Client: My target is the bacterio-opsin activator from Halobacteria: MSARSTGTSMQAARIALEIPAEHLHPMHQFVCESPAIDRETILERDASGETTTLLLHVAGDRQRYERTIDGVPEVAEWTTTAAQEGFYVYVRTELRTREQQYRQALDRDAVLVVPPVELRSDRTVRQTMVGHSDALSAAIDALPDTVDVEVLRTGTYDRASGAQVSERQREALAAAWDVGYYEVPREGDIEAVAGELDCASSTASDLLRRAERRVVAATLDERA

My starting minibinder is: MTKEEAKALEKKAKEVSEEAVEAFYAGDDKKYREAMEELDQILIKLEAYRNNGLFAKIVLSAW

Predicted starting complex, target first:
Amino acid sequence: MSARSTGTSMQAARIALEIPAEHLHPMHQFVCESPAIDRETILERDASGETTTLLLHVAGDRQRYERTIDGVPEVAEWTTTAAQEGFYVYVRTELRTREQQYRQALDRDAVLVVPPVELRSDRTVRQTMVGHSDALSAAIDALPDTVDVEVLRTGTYDRASGAQVSERQREALAAAWDVGYYEVPREGDIEAVAGELDCASSTASDLLRRAERRVVAATLDERA
Amino acid sequence: MTKEEAKALEKKAKEVSEEAVEAFYAGDDKKYREAMEELDQILIKLEAYRNNGLFAKIVLSAW
């Protein structure tokens, strides 16, 4: 068996999908219908065992969420922990019949779906897909007509973050960090950053502005 | 299956989903589990009809 480059590159796409309610678990339908919860984000998911294990972050009312999840019969255990903003949820739940069917299917698609998966109260799901560009295009084209898709960001995969900055932009951020540009109060100015990068101050400023835009967009999970 | 049969299953999925949510809030665990199982069976058929493993993967990456 030989591996070869097909003339297509590996790509990553952050997408937003509007998903009909019948495809969403009642816990997420609760998130959509309750004014007390803004969104939930799946940070990790493991369905390789007898149960599905989830690590989530939730923006919203912790006690309301706890009362609701406690009533979900297929949940074997749950724990919440305060976060700087919102709270984390650790959940073990039974595998659904759909999950078992999918896991047992011989499925060798060329596209991965990777965390984080953000589930917003308007029934949009935001997640990252990774694969060859032609496989990603084919996969999006194959989505049901009832699913609206928006591509938020694209690029080569960067495992370090949802913020995909160029190597030069990364160098600029690192230089800015090292000189104290991001300290409050600021300990280094744009001239110090430019000195570190051995470039003009206008060049350093432009690099930082573009890099910061990418980081902010990823943090807000917005179009970049 | 036919396009009309798929539309009927889509309608049934919405109805069963509503039954599951109603049972969930009523605390009727038996009805909830029965509705969720019926829903899964319908969605499995629809996923096979659409030949769309990626959509299933996307949805199952959620809850």

How does it sit?

Consultant: The structures here are computed, so every effect on binding is a prediction, not a measurement. The binder's first two helices cover the target around Pro26, Pro73 and Arg98. Its third helix lies against hydrophobic residues, and its terminal Trp63 occupies a pocket lined by target Met27, Ile69 and Val91.

Client: Take Y25K+R33K+E34K+L60F. Tyr25 grazes target Phe30, Arg33 pairs with target Glu94, Glu34 has no steady partner, and Leu60 meets target Arg98, Glu99 and Tyr102.

Consultant: Predicted affinity decreases sharply, and no reliable pose emerges. Phenylalanine may crowd Leu60's site, but no replacement can be singled out.

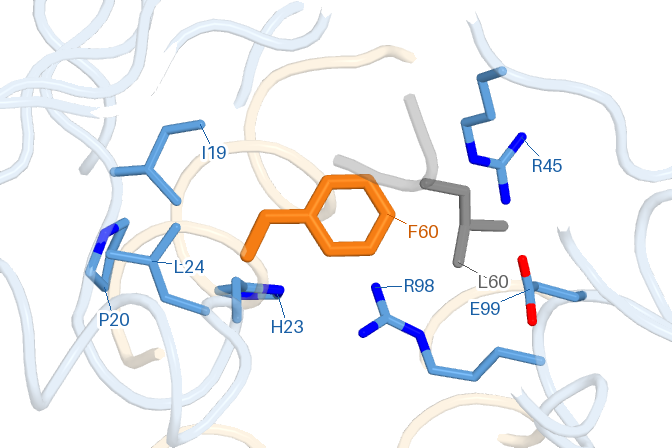
L60F overlaid on the earlier pose near target Arg98 and Glu99, with the old side chain gray, the new orange and the target blue. Each close-up shows one of several predicted models, with close polar atoms joined by dashes; the description keeps to bonds found in a majority of the models.

Client: What about L43H+S61T? Leu43 rests on target Arg98, and Ser61 on target Val113.

Consultant: Predicted affinity is essentially unchanged, so the start remains the current lead. His43 reaches target His23 and hydrogen-bonds to Arg98, while Thr61 keeps serine's contact. The additions bring no evident net benefit.

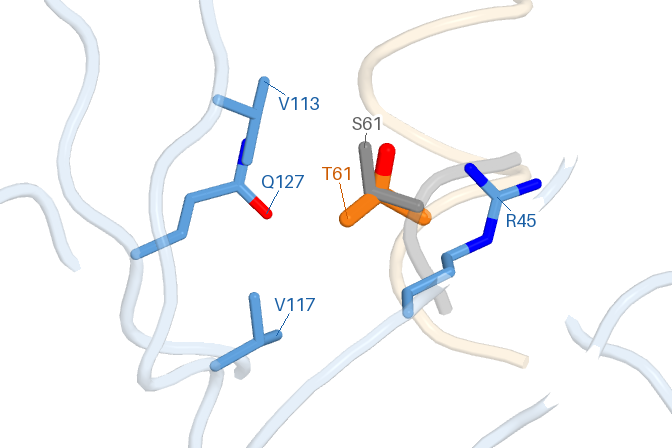
S61T beside target Val113 and Val117.

Client: And L43H+G53L? Loop residue Gly53 only brushes target Tyr102.

Consultant: This is predicted to improve binding and becomes the current lead. His43 makes the same contacts as in the previous trial, and Leu53 leans on target Tyr102. Covering that aromatic ring plausibly makes the difference, though G53L is not tested alone.

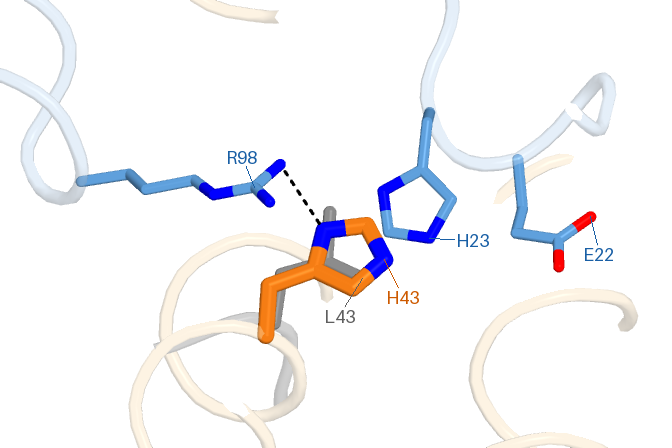
L43H among target Glu22, His23 and Arg98.

Client: How does S17Y+E47D+L54I+A62L fare? Ser17 touches target Glu22, Glu47 target Arg98 and Tyr102, Leu54 target Met129, Ala139 and Leu143, and Ala62 target Leu119.

Consultant: The modelled interaction gets stronger, and all four carry forward. Tyr17 hydrogen-bonds to target Gln29 and the Ala21 backbone, Asp47 preserves the Arg98 salt bridge, Ile54 meets target Val111 and Ala139, and Leu62 extends to target Val125. The larger residues at 17 and 62 may fill unused space, but the credit is shared.

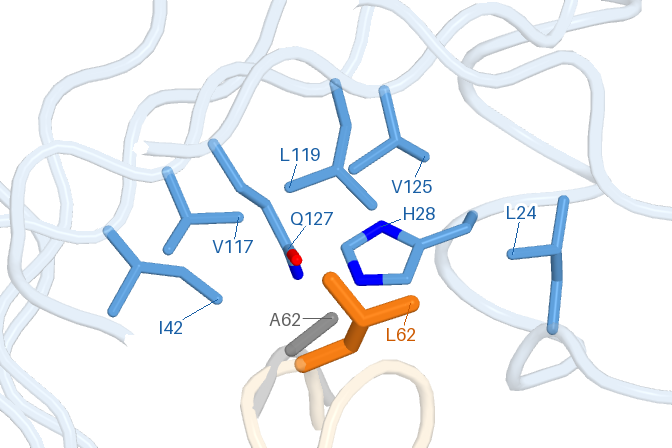
A62L near target Leu119 and Val125.

Client: Consider K14N+K57V+V59E+S61Y. The old residues contact target Glu22, Asp109, His23 and Val113, respectively.

Consultant: That is predicted to destabilize the complex severely, leaving its arrangement uncertain. Removing lysines near acidic residues could hurt, as could burying a charge at 59.

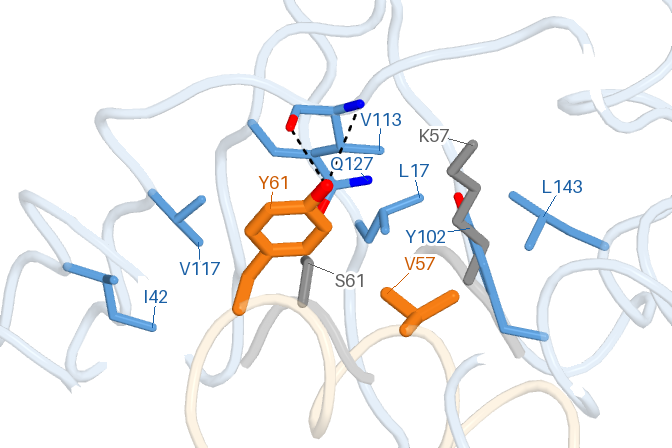
S61Y and K57V with target Tyr102, Val113 and Gln127.

Client: And K14N+Y32T+D40N+L62R? Lys14 touches target Glu22, Tyr32 hydrogen-bonds to target Glu74, Asp40 pairs with target Arg96, and Leu62 contacts target Leu119 and Val125.

Consultant: It is expected to be a far weaker binder, with no dependable placement. Possible causes include losing Asp40's salt bridge and introducing arginine at a hydrophobic site.

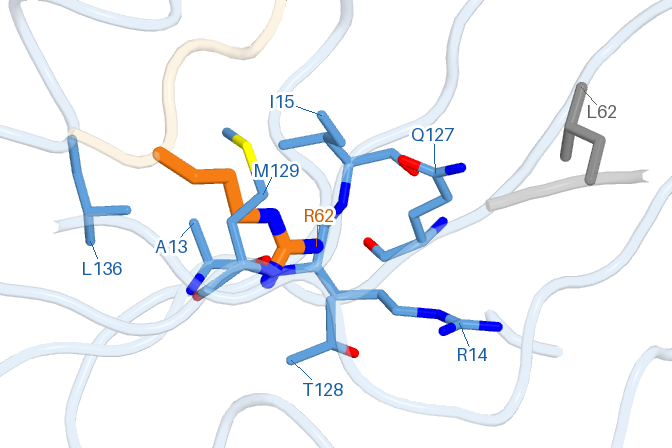
L62R overlaid on the earlier pose, with target Gln127 and Met129.

Client: What of I54M+A56R? Ile54 touches target Val111 and Ala139, and Ala56 target Tyr102.

Consultant: The modelled interaction holds about steady, and neither is kept. Met54 adds target Met129 and Arg56 stays on Tyr102, but binder Asp47 loses that tyrosine, perhaps cancelling any gain.

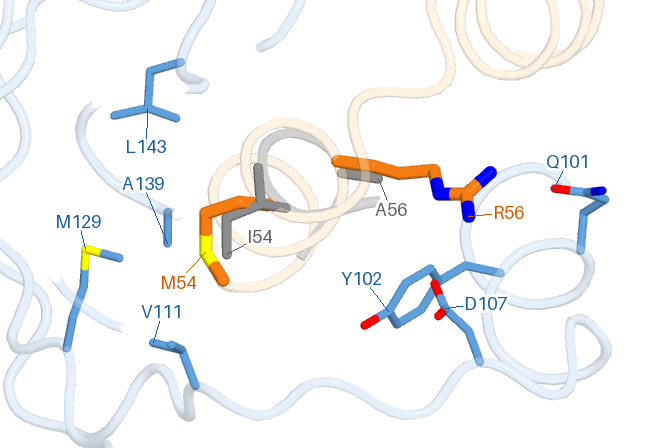
I54M and A56R near target Tyr102, Met129 and Ala139.

Client: Take A13S+H43N+D47Y+L62A. Ala13 skims target Glu22, His43 and Asp47 hold target Arg98, and Leu62 meets target Leu119 and Val125.

Consultant: Predicted affinity decreases greatly. Ser13 changes little, Asn43 hardly reaches the target, Tyr47 trades the salt bridge for a hydrogen bond to target His23, and Ala62 retains only its backbone bond. Both polar and hydrophobic losses probably matter.

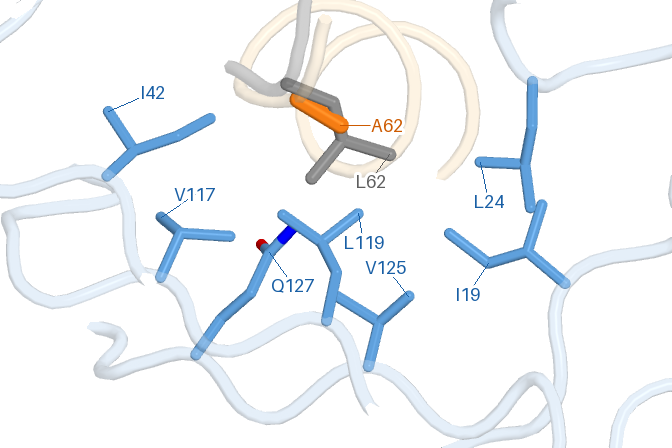
L62A facing target Leu119 and Val125.

Client: What happens with L39A+A56E+I58N+L62Y? Leu39 grazes target Glu22, Ala56 rests on target Tyr102, Ile58 lies against target Leu17 and Leu143, and Leu62 against target Leu119 and Val125.

Consultant: The modelled interaction gets much weaker, and the pose is too uncertain to assign new contacts. Polar asparagine may suit Ile58's hydrophobic neighbours poorly, but any of the four replacements could contribute.

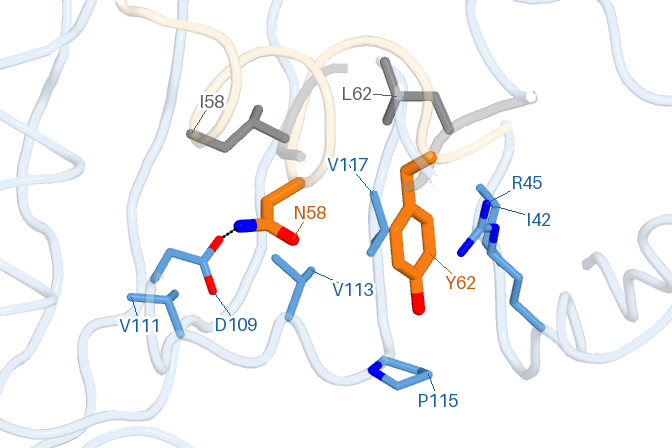
L62Y and I58N with target Arg45, Val111, Val113 and Val117.

Client: How about Y32V+M36V+D40E+L62M? Tyr32 and Met36 cover target Pro26, Asp40 pairs with target Arg96, and Leu62 sits as before.

Consultant: This is predicted to impair binding heavily. Binder Glu40 keeps the salt bridge, but Val32 touches only target Pro73, Val36 is nearly out of reach, and Met62 loses target Leu119. The valines seem too short for this surface.

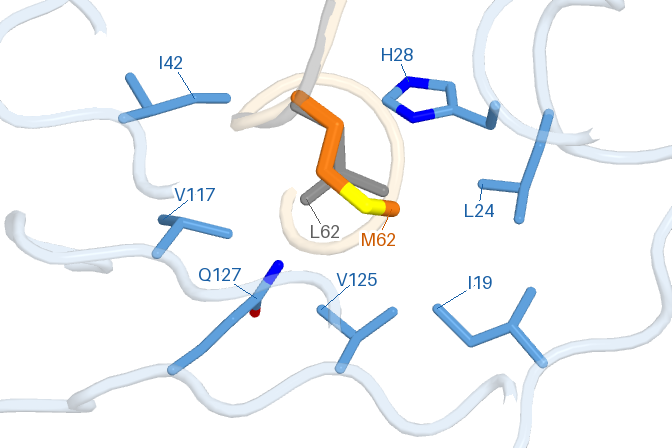
L62M near target Val117 and Val125.

Client: And V21I+A35L? Val21 touches target Gln29, while Ala35 has no lasting target contact.

Consultant: Predicted affinity increases, making this the current lead. Ile21 adds target Pro26, and binder Tyr25 takes over from Tyr17 in hydrogen-bonding to Gln29. Isoleucine's extra carbon may improve the fit. Leu35 still lacks a target partner, so any contribution is presumably indirect.

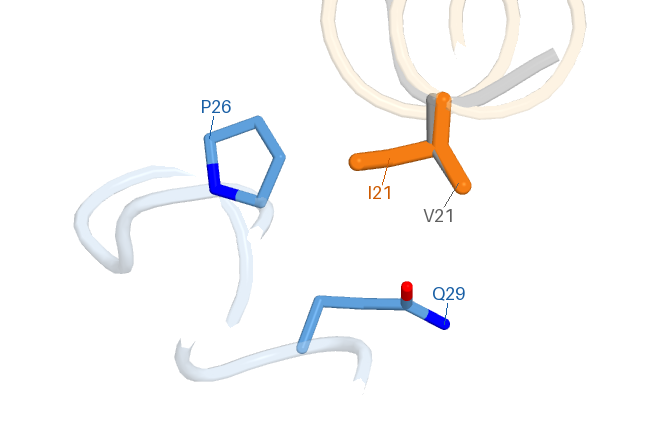
V21I beside target Pro26 and Gln29.

Client: What does L62Y+W63F do? Leu62 meets target Leu119 and Val125, and Trp63 hydrogen-bonds to target Glu40 and Tyr65 in its pocket.

Consultant: The modelled interaction gets weaker. Tyr62 gains contacts, including a hydrogen bond to target Gln127, while binder Ile58 loses its own bond there. Phe63 stays in the pocket without tryptophan's side-chain hydrogen bonds, a loss that may outweigh the gains.

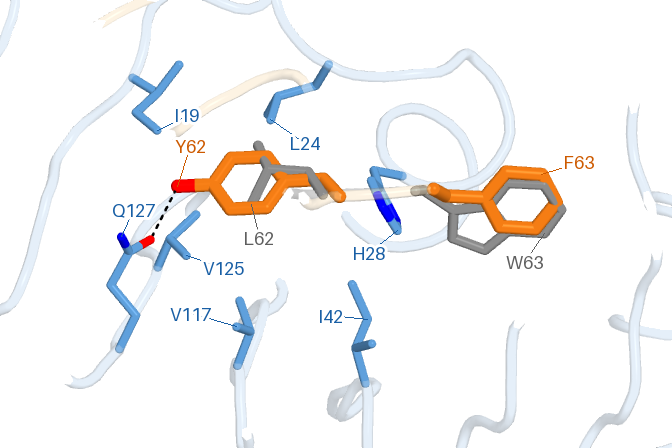
W63F and L62Y with target His28, Val125 and Gln127.

Client: Consider K14R+F55Y. Lys14 pairs with target Glu22, and Phe55 nestles among target His23, Leu143, Pro144 and Val147.

Consultant: The pair is predicted to destabilize the complex. Both keep their partners, and Tyr55 adds a hydrogen bond to His23, so local contacts don't explain it. Elsewhere, binder Tyr17 loses its bonds to the target backbone, which might contribute.

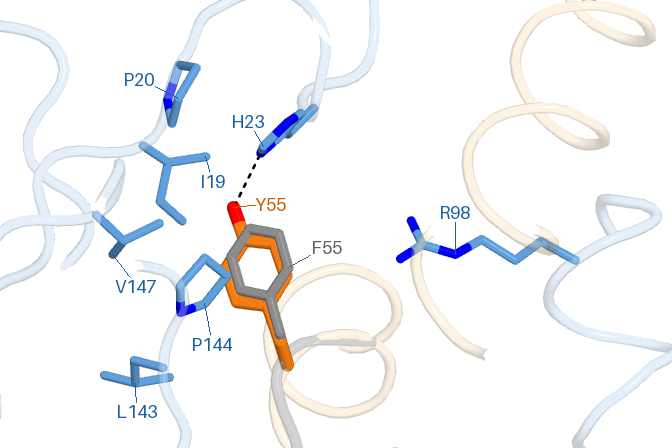
F55Y among target His23, Leu143, Pro144 and Val147.

Client: And D47F+F55Y+S61Y+W63L? Asp47 pairs with target Arg98, Phe55 touches target Leu143, Ser61 touches target Val113, and Trp63 fills its pocket.

Consultant: This is expected to be a much weaker binder. Both tyrosines add contacts, but Phe47 forfeits the salt bridge, and Leu63 leaves the pocket for target Arg98 and Glu99. The vacated pocket is a likely cost.

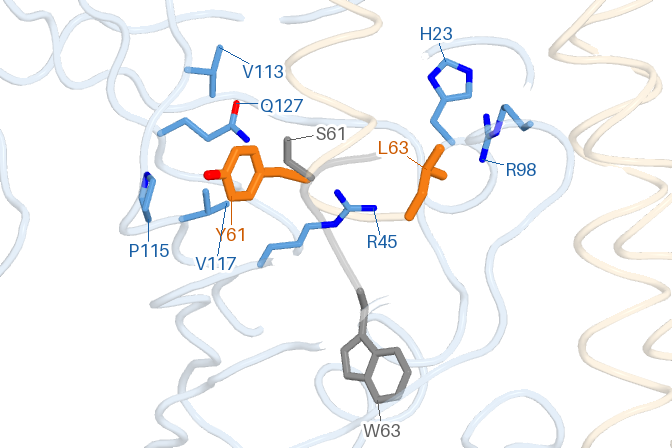
W63L and S61Y near target Arg98 and Val113, with the old binder overlaid on the new pose.

Client: What about H43N+D47Y+L53G+I54L? His43 and Asp47 hold target Arg98, Leu53 covers target Tyr102 and Leu106, and Ile54 touches target Ala139.

Consultant: Predicted affinity decreases. Binder Leu54 reaches more hydrophobic surface and Tyr47 bonds to target His23, but positions 43 and 47 release Arg98, and Gly53 uncovers Tyr102. The gains apparently cannot compensate.

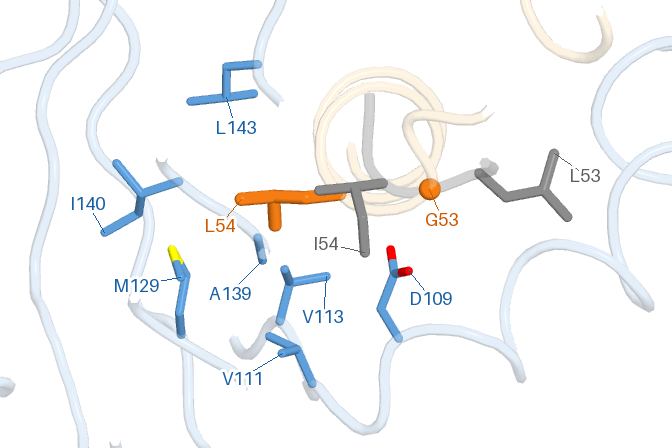
I54L and L53G near target Asp109, Met129 and Ala139.

Client: And F24I+Y32V? Phe24 spans target Pro26, Thr68 and Val72, and Tyr32 spans target Pro26, Pro73 and Glu74.

Consultant: The modelled interaction gets far weaker. Ile24 retains only Pro26, and Val32 only Pro73. Smaller branched side chains probably cannot cover what the rings do.

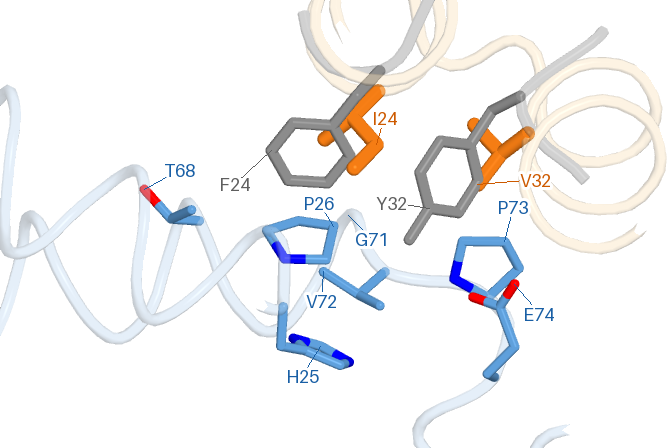
Y32V and F24I against target Pro26, Val72, Pro73 and Glu74.

Client: Which design comes out best overall?

Consultant: The one carrying S17Y+V21I+A35L+L43H+E47D+G53L+L54I+A62L, which has a confidently modelled interface and is expected to be a far stronger binder than the start: MTKEEAKALEKKAKEVYEEAIEAFYAGDDKKYRELMEELDQIHIKLDAYRNNLIFAKIVLSLW

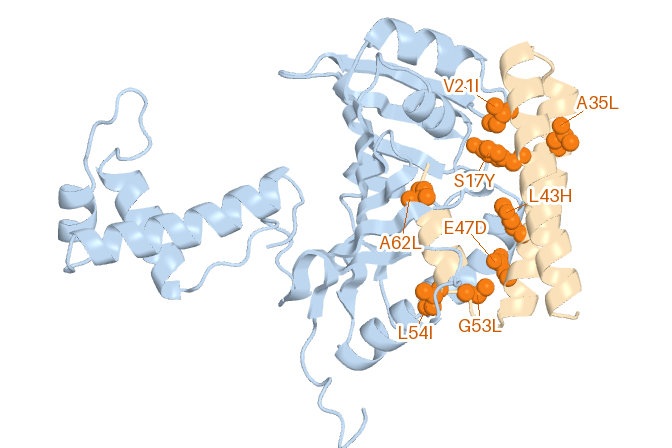
The final complex, with the target pale blue, the binder pale orange and changed side chains as orange spheres.

Client: What does this target want from a binder?

Consultant: The predictions favor tryptophan at binder position 63, filling the pocket and hydrogen-bonding there, with leucine at 62 and phenylalanine at 55 on hydrophobic patches. They favor aromatic rings at 24 and 32 and isoleucine at 21 around target Pro26, plus tyrosine at 17 reaching the target backbone. Acids at 40 and 47 and histidine at 43 suit target Arg96 and Arg98, while leucine at 53 covers target Tyr102.

They disfavor shrinking the aromatic anchors, neutralizing those acids, or putting charges at 59 and 62. Because replacements come in groups, these individual preferences remain inferences.